# Side-chain substitutions in a minibinder against Agarivorans ferritin

Target, ferritin from Agarivorans: MRFNQLNLLLEHFVSCREAMQAMYRRLELNADSERVRMLLNYLQHQERENAAHLQAFISQAKPELLDTWTDIRLEQDLLDKVAKLSKPADMTSDDVGSLALELSEQSLGLLRLAKDELTMLGARQFLANLIEHQEKRQQQMVHATHRLDDI

Starting minibinder, 64 residues: SDDKEFYAMYKIFQKAKTEEELEEVVKELMKEAEGKNEETAKKIKKQVEYFGDMFQKDIELNQQ

Backbone model:
Amino acid sequence: MRFNQLNLLLEHFVSCREAMQAMYRRLELNADSERVRMLLNYLQHQERENAAHLQAFISQAKPELLDTWTDIRLEQDLLDKVAKLSKPADMTSDDVGSLALELSEQSLGLLRLAKDELTMLGARQFLANLIEHQEKRQQQMVHATHRLDDI
Amino acid sequence: SDDKEFYAMYKIFQKAKTEEELEEVVKELMKEAEGKNEETAKKIKKQVEYFGDMFQKDIELNQQ
Repeated sequence: MRFNQLNLLLEHFVSCREAMQAMYRRLELNADSERVRMLLNYLQHQERENAAHLQAFISQAKPELLDTWTDIRLEQDLLDKVAKLSKPADMTSDDVGSLALELSEQSLGLLRLAKDELTMLGARQFLANLIEHQEKRQQQMVHATHRLDDI
Repeated sequence: SDDKEFYAMYKIFQKAKTEEELEEVVKELMKEAEGKNEETAKKIKKQVEYFGDMFQKDIELNQQ
């Protein structure tokens, strides 16, 4: 996938979060375990909030920043991967935690690659702030999924 | 049935949108747990602590 404006890149990441929300909902409806369904419901809600916060970040940015010309190529199609993802009804809470971490690491990896290809200091700083927030969301997600084993 | 009660508690916490609402939920559920036998009360209090911490951090993240 190729992005020639910063706003198109950012809207792609919003779409990825919305796709993750839909995927977690799909997995929740299929899962057998009440605790697994609870965890998938929680992740679904978190992806909804994540997409909303990302949209708020974009809406607060100066138009000149969003119109920044880019030449960014992302070779991984995270959106397509998430849209096709399927898990058996007997998936465990560990399986949920591992899936969520894998997708979060892929998303962060793509954001970091995009930031490294930006030359404009303002655009690089904007992505750096976004990445920092996404890292905090990942830390909370990992904490919530790991503590569930002790409850 | 225990997992159904755990999921029901999650849904109660999910409704709390502010730190004040969350604090009230924690207080009410902790009080309810004190009316149970010792083993059940300990289990419920662990779950209340888990959800209380989880949703407090979510509120903080969403405020930025």

The site lay across a largely helical surface of ferritin. Binder helix 1 set F6, Y7 and Y10 around target M38, with Y10 also reaching target N41 and Y42. Binder helix 3 ran from target I151 and L148, past A144 and Q140, to a polar patch around target Q46, E49 and R137.

All structures and outcomes here came from computation, and none was measured in an experiment. Each variant was built on and compared with the reference, the best design up to that point, beginning with the starting sequence. Residues belong to the binder unless labelled as the target's.

## 1. M54->V + K57->Q

This pair was predicted to be harmless, with no clear gain, and the reference stayed. In helix 3, V54 kept methionine's packing against target Y42 and A144 and added target R147 and L148. Q57 preserved lysine's contact with target Q140 and its hydrogen bond to target H143. The similar contacts suggested that a branched side chain and a neutral amide could fill much the same roles.

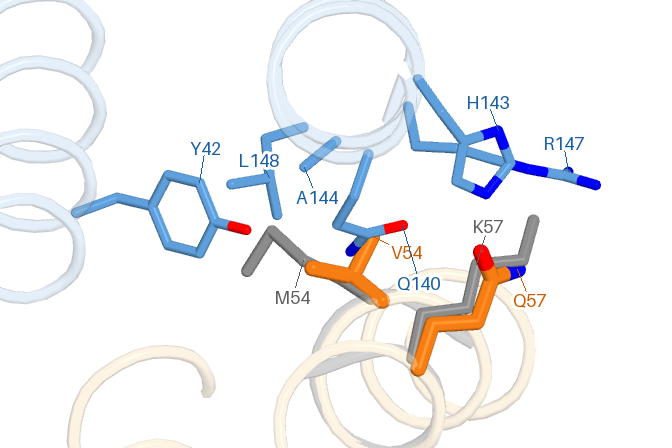
M54->V + K57->Q near target Y42, Q140, H143, A144, R147 and L148, with old side chains in gray, new ones in orange and target residues in blue. Here and below, any dashes link polar atoms that lie close in one sampled model; the discussion ignores those that don't recur across predictions.

## 2. D53->S + K57->L

The calculation strongly disfavored this variant, and it was set aside. D53 had formed a salt bridge with target R147 and a hydrogen bond to target H143, whereas the short, neutral serine made no lasting contact. L57 still lay against target Q140 but could not hydrogen-bond to target H143. Removing these polar links together may have loosened helix 3.

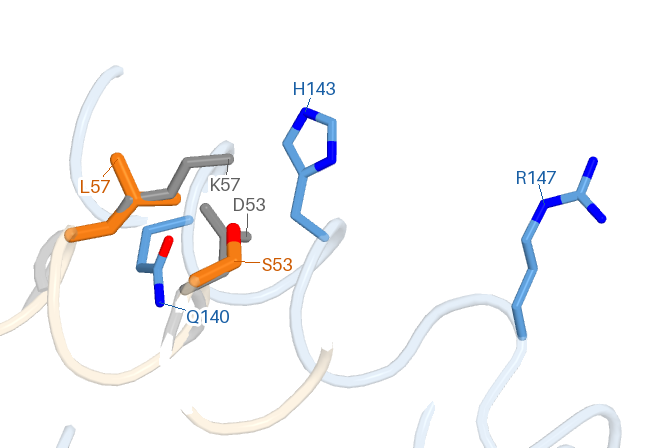
D53->S + K57->L beside target Q140, H143 and R147.

## 3. Y10->F + K46->E + L61->E

These substitutions were computed to be highly unfavorable and were not kept. No reliable binding arrangement emerged, so only the old contacts offered clues. Y10 had hydrogen-bonded to target N41 and the backbone of target Y42, and phenylalanine lacks its hydroxyl. L61 had rested against target K136, R137 and Q140, while K46 only grazed target D150 and I151. The individual effects could not be separated.

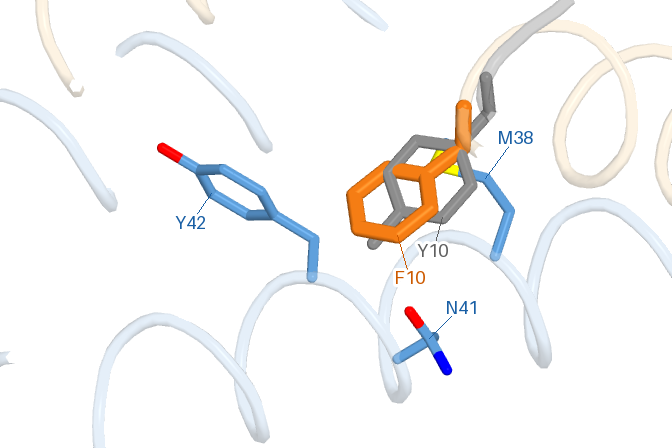
Y10->F near target M38, N41 and Y42, with the variant overlaid on the reference pose.

## 4. F51->A

F51->A was predicted to weaken binding, so phenylalanine stayed. Its ring had packed from helix 3 against target M38, and alanine made no steady contact. Hydrogen bonds from Y10 to target N41, D53 to target H143 and the M54 backbone to target Q140 also vanished, although Y7 gained one to target N41. The ring probably helped position its neighbors as well as covering the target's methionine.

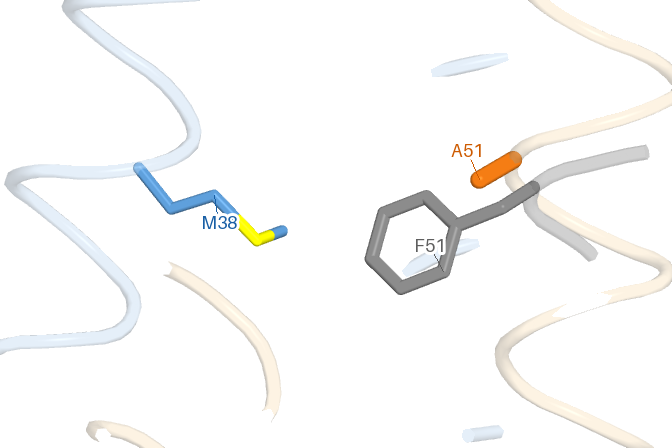
F51->A beside target M38.

## 5. F6->L + E19->L

This variant was expected to be a stronger binder and became the reference. F6 in helix 1 had touched target R35, M38, L148 and I151; the smaller leucine retained target M38 and I151. Position 19, in helix 2, had no steady target contact before or after. Elsewhere, D58 gained a hydrogen bond to target Q140 and Q14 met target H45, while D53 lost its bond to target H143. The helices may have settled differently, but neither substitution could be credited alone.

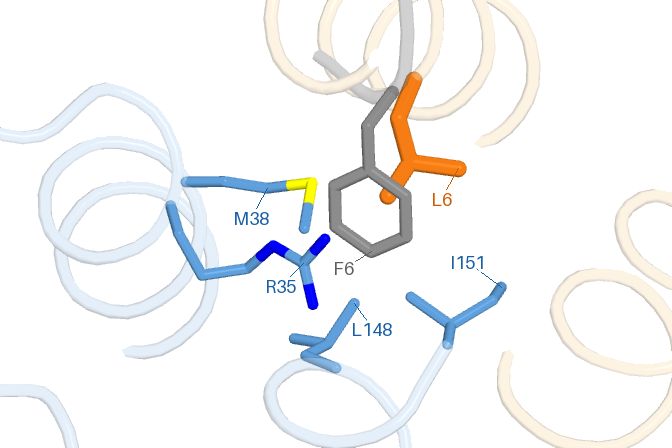
F6->L among target R35, M38, L148 and I151.

## 6. Y10->N + D58->V

The pair was predicted to be very harmful and was discarded; the model could not place the binder with confidence. Asparagine is polar but offers little of the surface that Y10 had laid across target M38, N41 and Y42. Valine cannot reproduce the side-chain hydrogen bonding of D58, whose partners were target Y42, Q46 and Q140. Both contacting helices had probably lost an anchor.

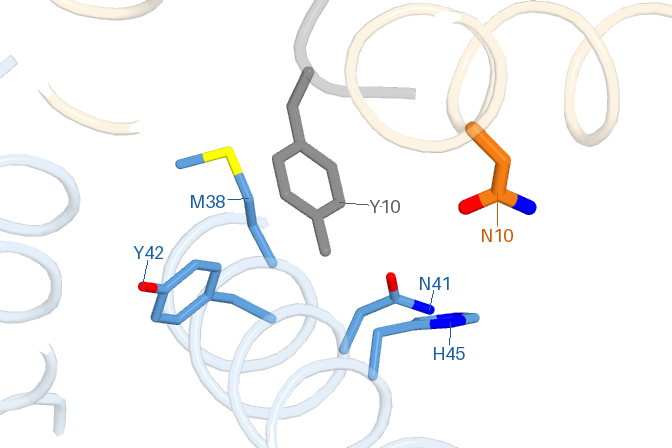
Y10->N near target M38, N41, Y42 and H45, with the variant superimposed on the reference pose.

## 7. M54->I

The calculation favored M54->I, which was carried into the reference. Isoleucine kept the packing against target Y42, A144 and L148 and the backbone hydrogen bond to target Q140, and it added target R147. D53 also recovered its bond to target H143. Valine had reached the same residues in variant 1 without a clear gain, so contacts alone did not explain the result. Isoleucine may combine enough bulk to fill the space with less flexibility than methionine.

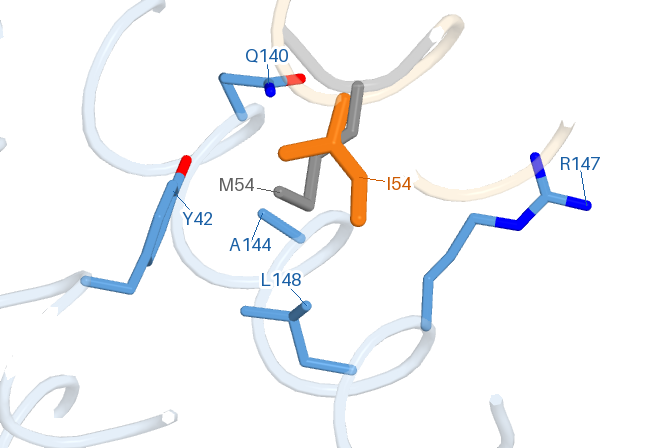
M54->I among target Y42, Q140, A144, R147 and L148.

## 8. I54->V + D58->E + L61->Q

Together these were computed to be unfavorable, leaving the reference unchanged. V54 retained only target Y42 and A144. The longer E58 hydrogen-bonded to target Q46 but lost target Y42 and Q140, and Q61 bonded to target R137 while giving up target K136 and Q140. All three positions thus left target Q140, suggesting that even modest changes in shape could unseat this part of helix 3.

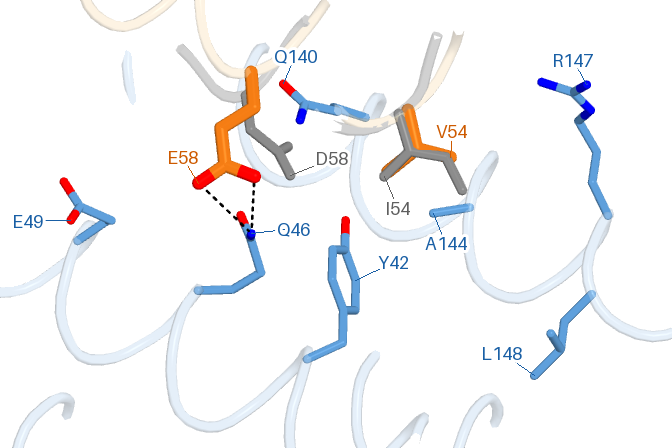
I54->V + D58->E near target Y42, Q46, E49, Q140, A144, R147 and L148.

## 9. Q14->L + Y50->A + N62->Q

This combination was predicted to strengthen binding, and all three substitutions entered the reference. L14 gave up a hydrogen bond to target N41 but stayed against target H45. A50 lost tyrosine's contacts with target D150 while still touching target R147 and I151. Near the end of helix 3, Q62 kept the hydrogen bond to target R137 and added bonds to the side chain and backbone of target E49, and L61 now met target H133. Glutamine's extra reach was a plausible contributor, though it was not tested alone.

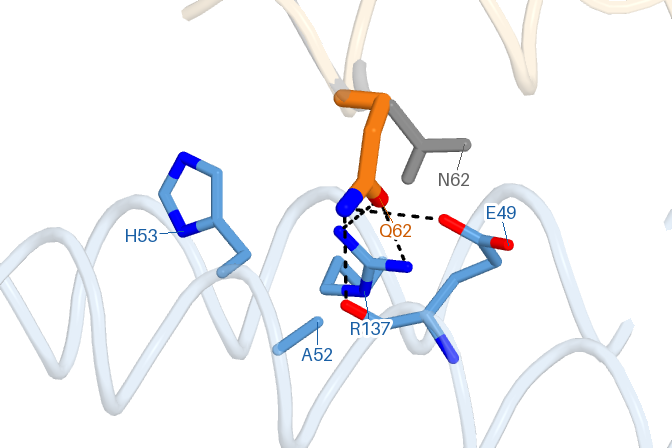
N62->Q near target E49, A52, H53 and R137.

## 10. Y10->F + A50->E

The variant was expected to be a much weaker binder and was dropped. F10 still packed against target M38, N41 and Y42 and also reached target L148, but tyrosine's hydrogen bonds were gone. E50 touched only target I151 and formed no salt bridge with target R147. Helix 1 also lost packing against target E34 and R35. The missing hydroxyl was a likely cause, though a charge beside the target's nonpolar I151 may have added to the cost.

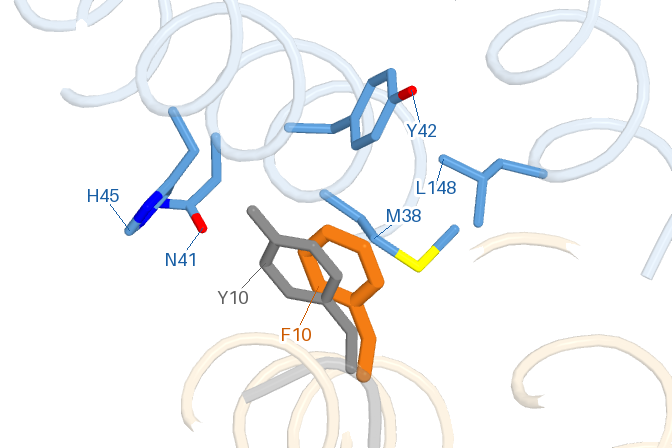
Y10->F among target M38, N41, Y42, H45 and L148.

## 11. D58->P

On its own, D58->P was predicted to weaken binding severely, and aspartate was retained. No dependable pose was found. Proline removed the carboxylate that had engaged target Y42, Q46 and Q140. It also lacks the backbone NH needed within a helix, so distortion of helix 3 could have mattered as much as the lost bonds.

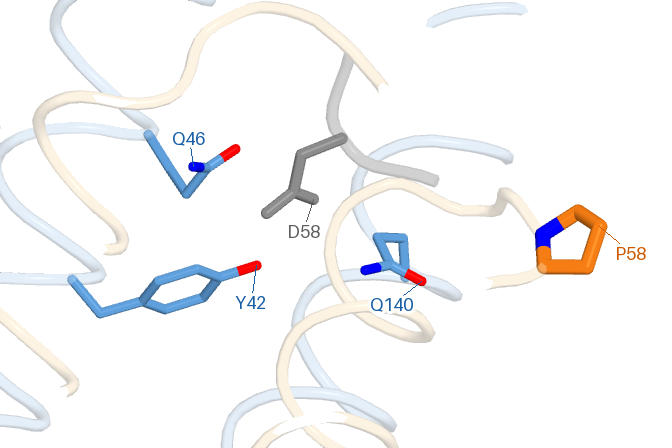
D58->P near target Y42, Q46 and Q140, with the variant laid over the reference pose.

## 12. L61->A + Q62->R

These substitutions were disfavored by the calculation and not adopted. L61 had packed against target H133, K136 and Q140, whereas alanine merely brushed target H53 and R137. R62 stayed against target E49 but formed no salt bridge, and glutamine's hydrogen bonds to target E49 and R137 disappeared. An amide, which both donates and accepts hydrogen bonds, probably suited these oppositely charged partners better.

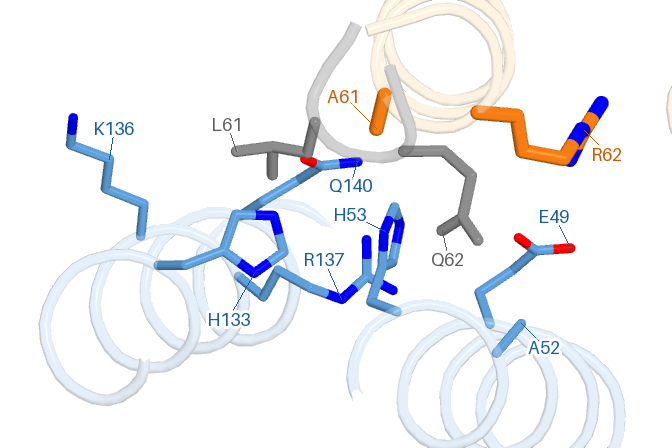
L61->A + Q62->R near target E49, A52, H53, H133, K136, R137 and Q140.

## 13. Y10->W + L14->H + L61->R

A large loss of binding was predicted, and the reference stood. The binder adopted a different pose: W10 left target N41 and Y42 to lie against target R35, M38, L39 and S93, and H14 moved from target H45 to target R35. R61 had no stable partner. Tryptophan may have been too bulky for the tyrosine site, and arginine may have been repelled by target K136 and R137.

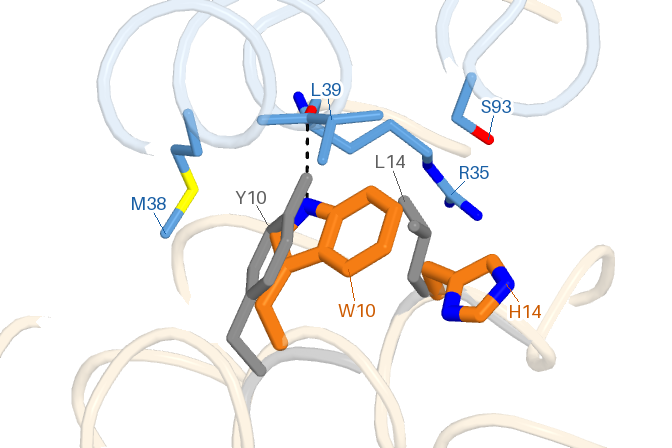
Y10->W + L14->H near target R35, M38, L39 and S93, with the old binder overlaid on the new pose.

## 14. Y7->L + Y10->H + F51->W

This set was predicted to be harmful and was not retained. L7 kept packing against target M38 and N41 but lost target E34 and R37, along with tyrosine's hydrogen bonds to target E28 and N41. H10 still bonded to target N41, yet shifted from target M38 toward H45. W51 likewise left target M38, touching target Y42 and L148. Poorer coverage of the target's methionine was a plausible explanation.

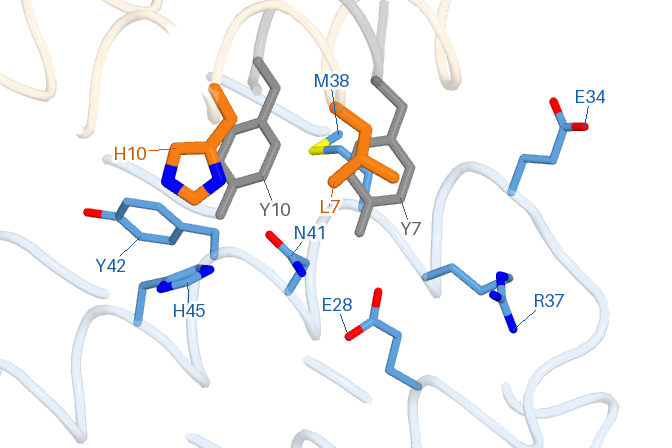
Y7->L + Y10->H near target E28, E34, R37, M38, N41, Y42 and H45.

## 15. K4->Y + E49->D + K57->T

The calculation strongly disfavored the variant, which yielded no trustworthy pose and was abandoned. K4 had lain against target E34 and K57 against target Q140, while the binder's E49 scarcely reached target R147. These light contacts did not explain so large an effect. Aspartate and threonine form helices less readily than the residues they replaced, which may have destabilized helix 3.

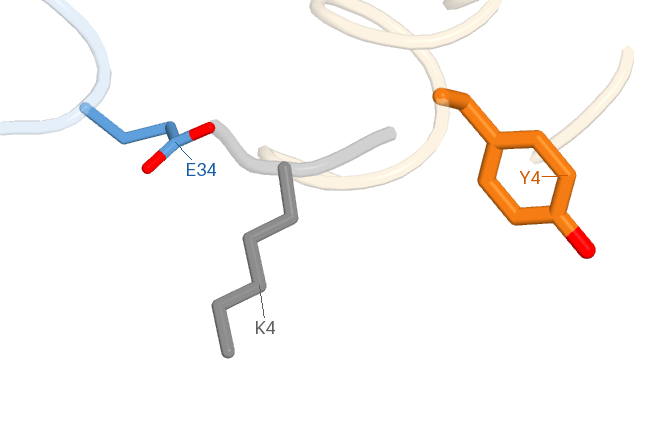
K4->Y beside target E34, with the variant superimposed on the reference pose.

## 16. D53->H

D53->H was computed to be essentially neutral, and the reference kept aspartate. Histidine lost the salt bridge to target R147 and made no steady contact in its place. The bridge therefore appeared dispensable in this design, hinting that its loss alone might not account for variant 2.

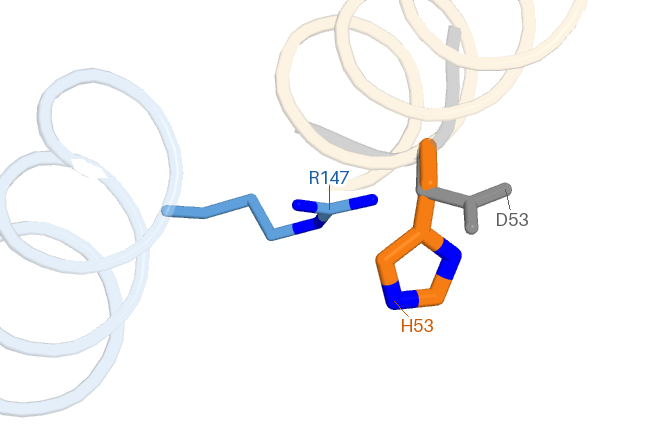
D53->H beside target R147.

## 17. L6->I + Y7->Q + Y10->T

This variant was expected to be a weaker binder and did not replace the reference. I6 kept only target I151, while Q7 and T10 kept only target M38, losing the tyrosines' hydrogen bonds. K17 gained a salt bridge with target E49 and F55 reached target Y42, but these apparently could not make up for the reduced contact along helix 1.

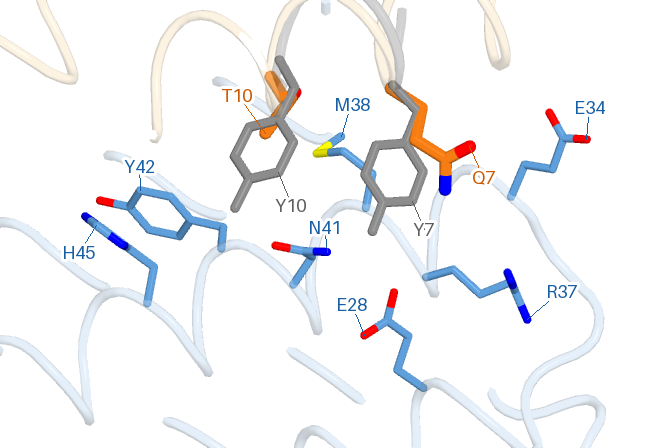
Y7->Q + Y10->T near target E28, E34, R37, M38, N41, Y42 and H45.

## The final design and what the target favors

The best design was variant 9, which carried F6->L + Q14->L + E19->L + Y50->A + M54->I + N62->Q relative to the start. It was predicted to bind far more strongly than the starting design, with a confidently modelled interface.

Final sequence: SDDKELYAMYKIFLKAKTLEELEEVVKELMKEAEGKNEETAKKIKKQVEAFGDIFQKDIELQQQ

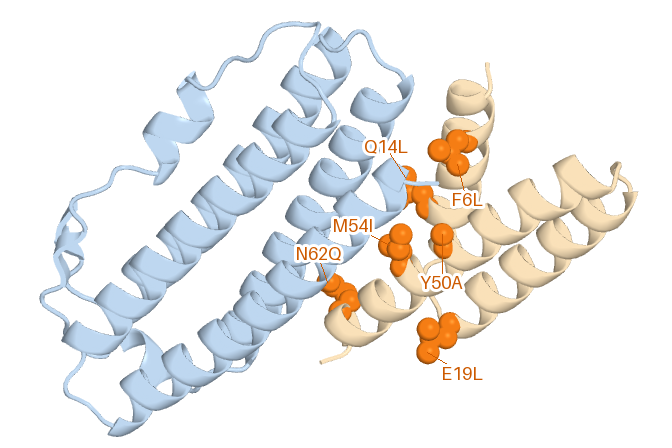
The final complex, with the target in pale blue, the binder in pale orange and side chains that differ from the start as orange spheres.

The predictions favored a nonpolar center around target M38, Y42, A144, L148 and I151, covered by L6, F51 and I54. Single substitutions supported phenylalanine over alanine at 51 and isoleucine over methionine at 54. Tyrosines at 7 and 10 supplied both packing and hydrogen bonds near target N41. Every variant that replaced Y10 fared worse, although each carried other substitutions.

Toward the end of helix 3, the predictions favored a short carboxylate at 58 for target Y42, Q46 and Q140, leucine at 61, and glutamine at 62 between target E49 and R137. Leucine at 14 and alanine at 50 were accommodated, and the salt bridge from 53 appeared optional. The changes to avoid, by these calculations, were proline in helix 3, a small side chain at 51, loss of the tyrosines, and combinations that removed the hydrogen bonds of 58 and 62 or the packing of L61.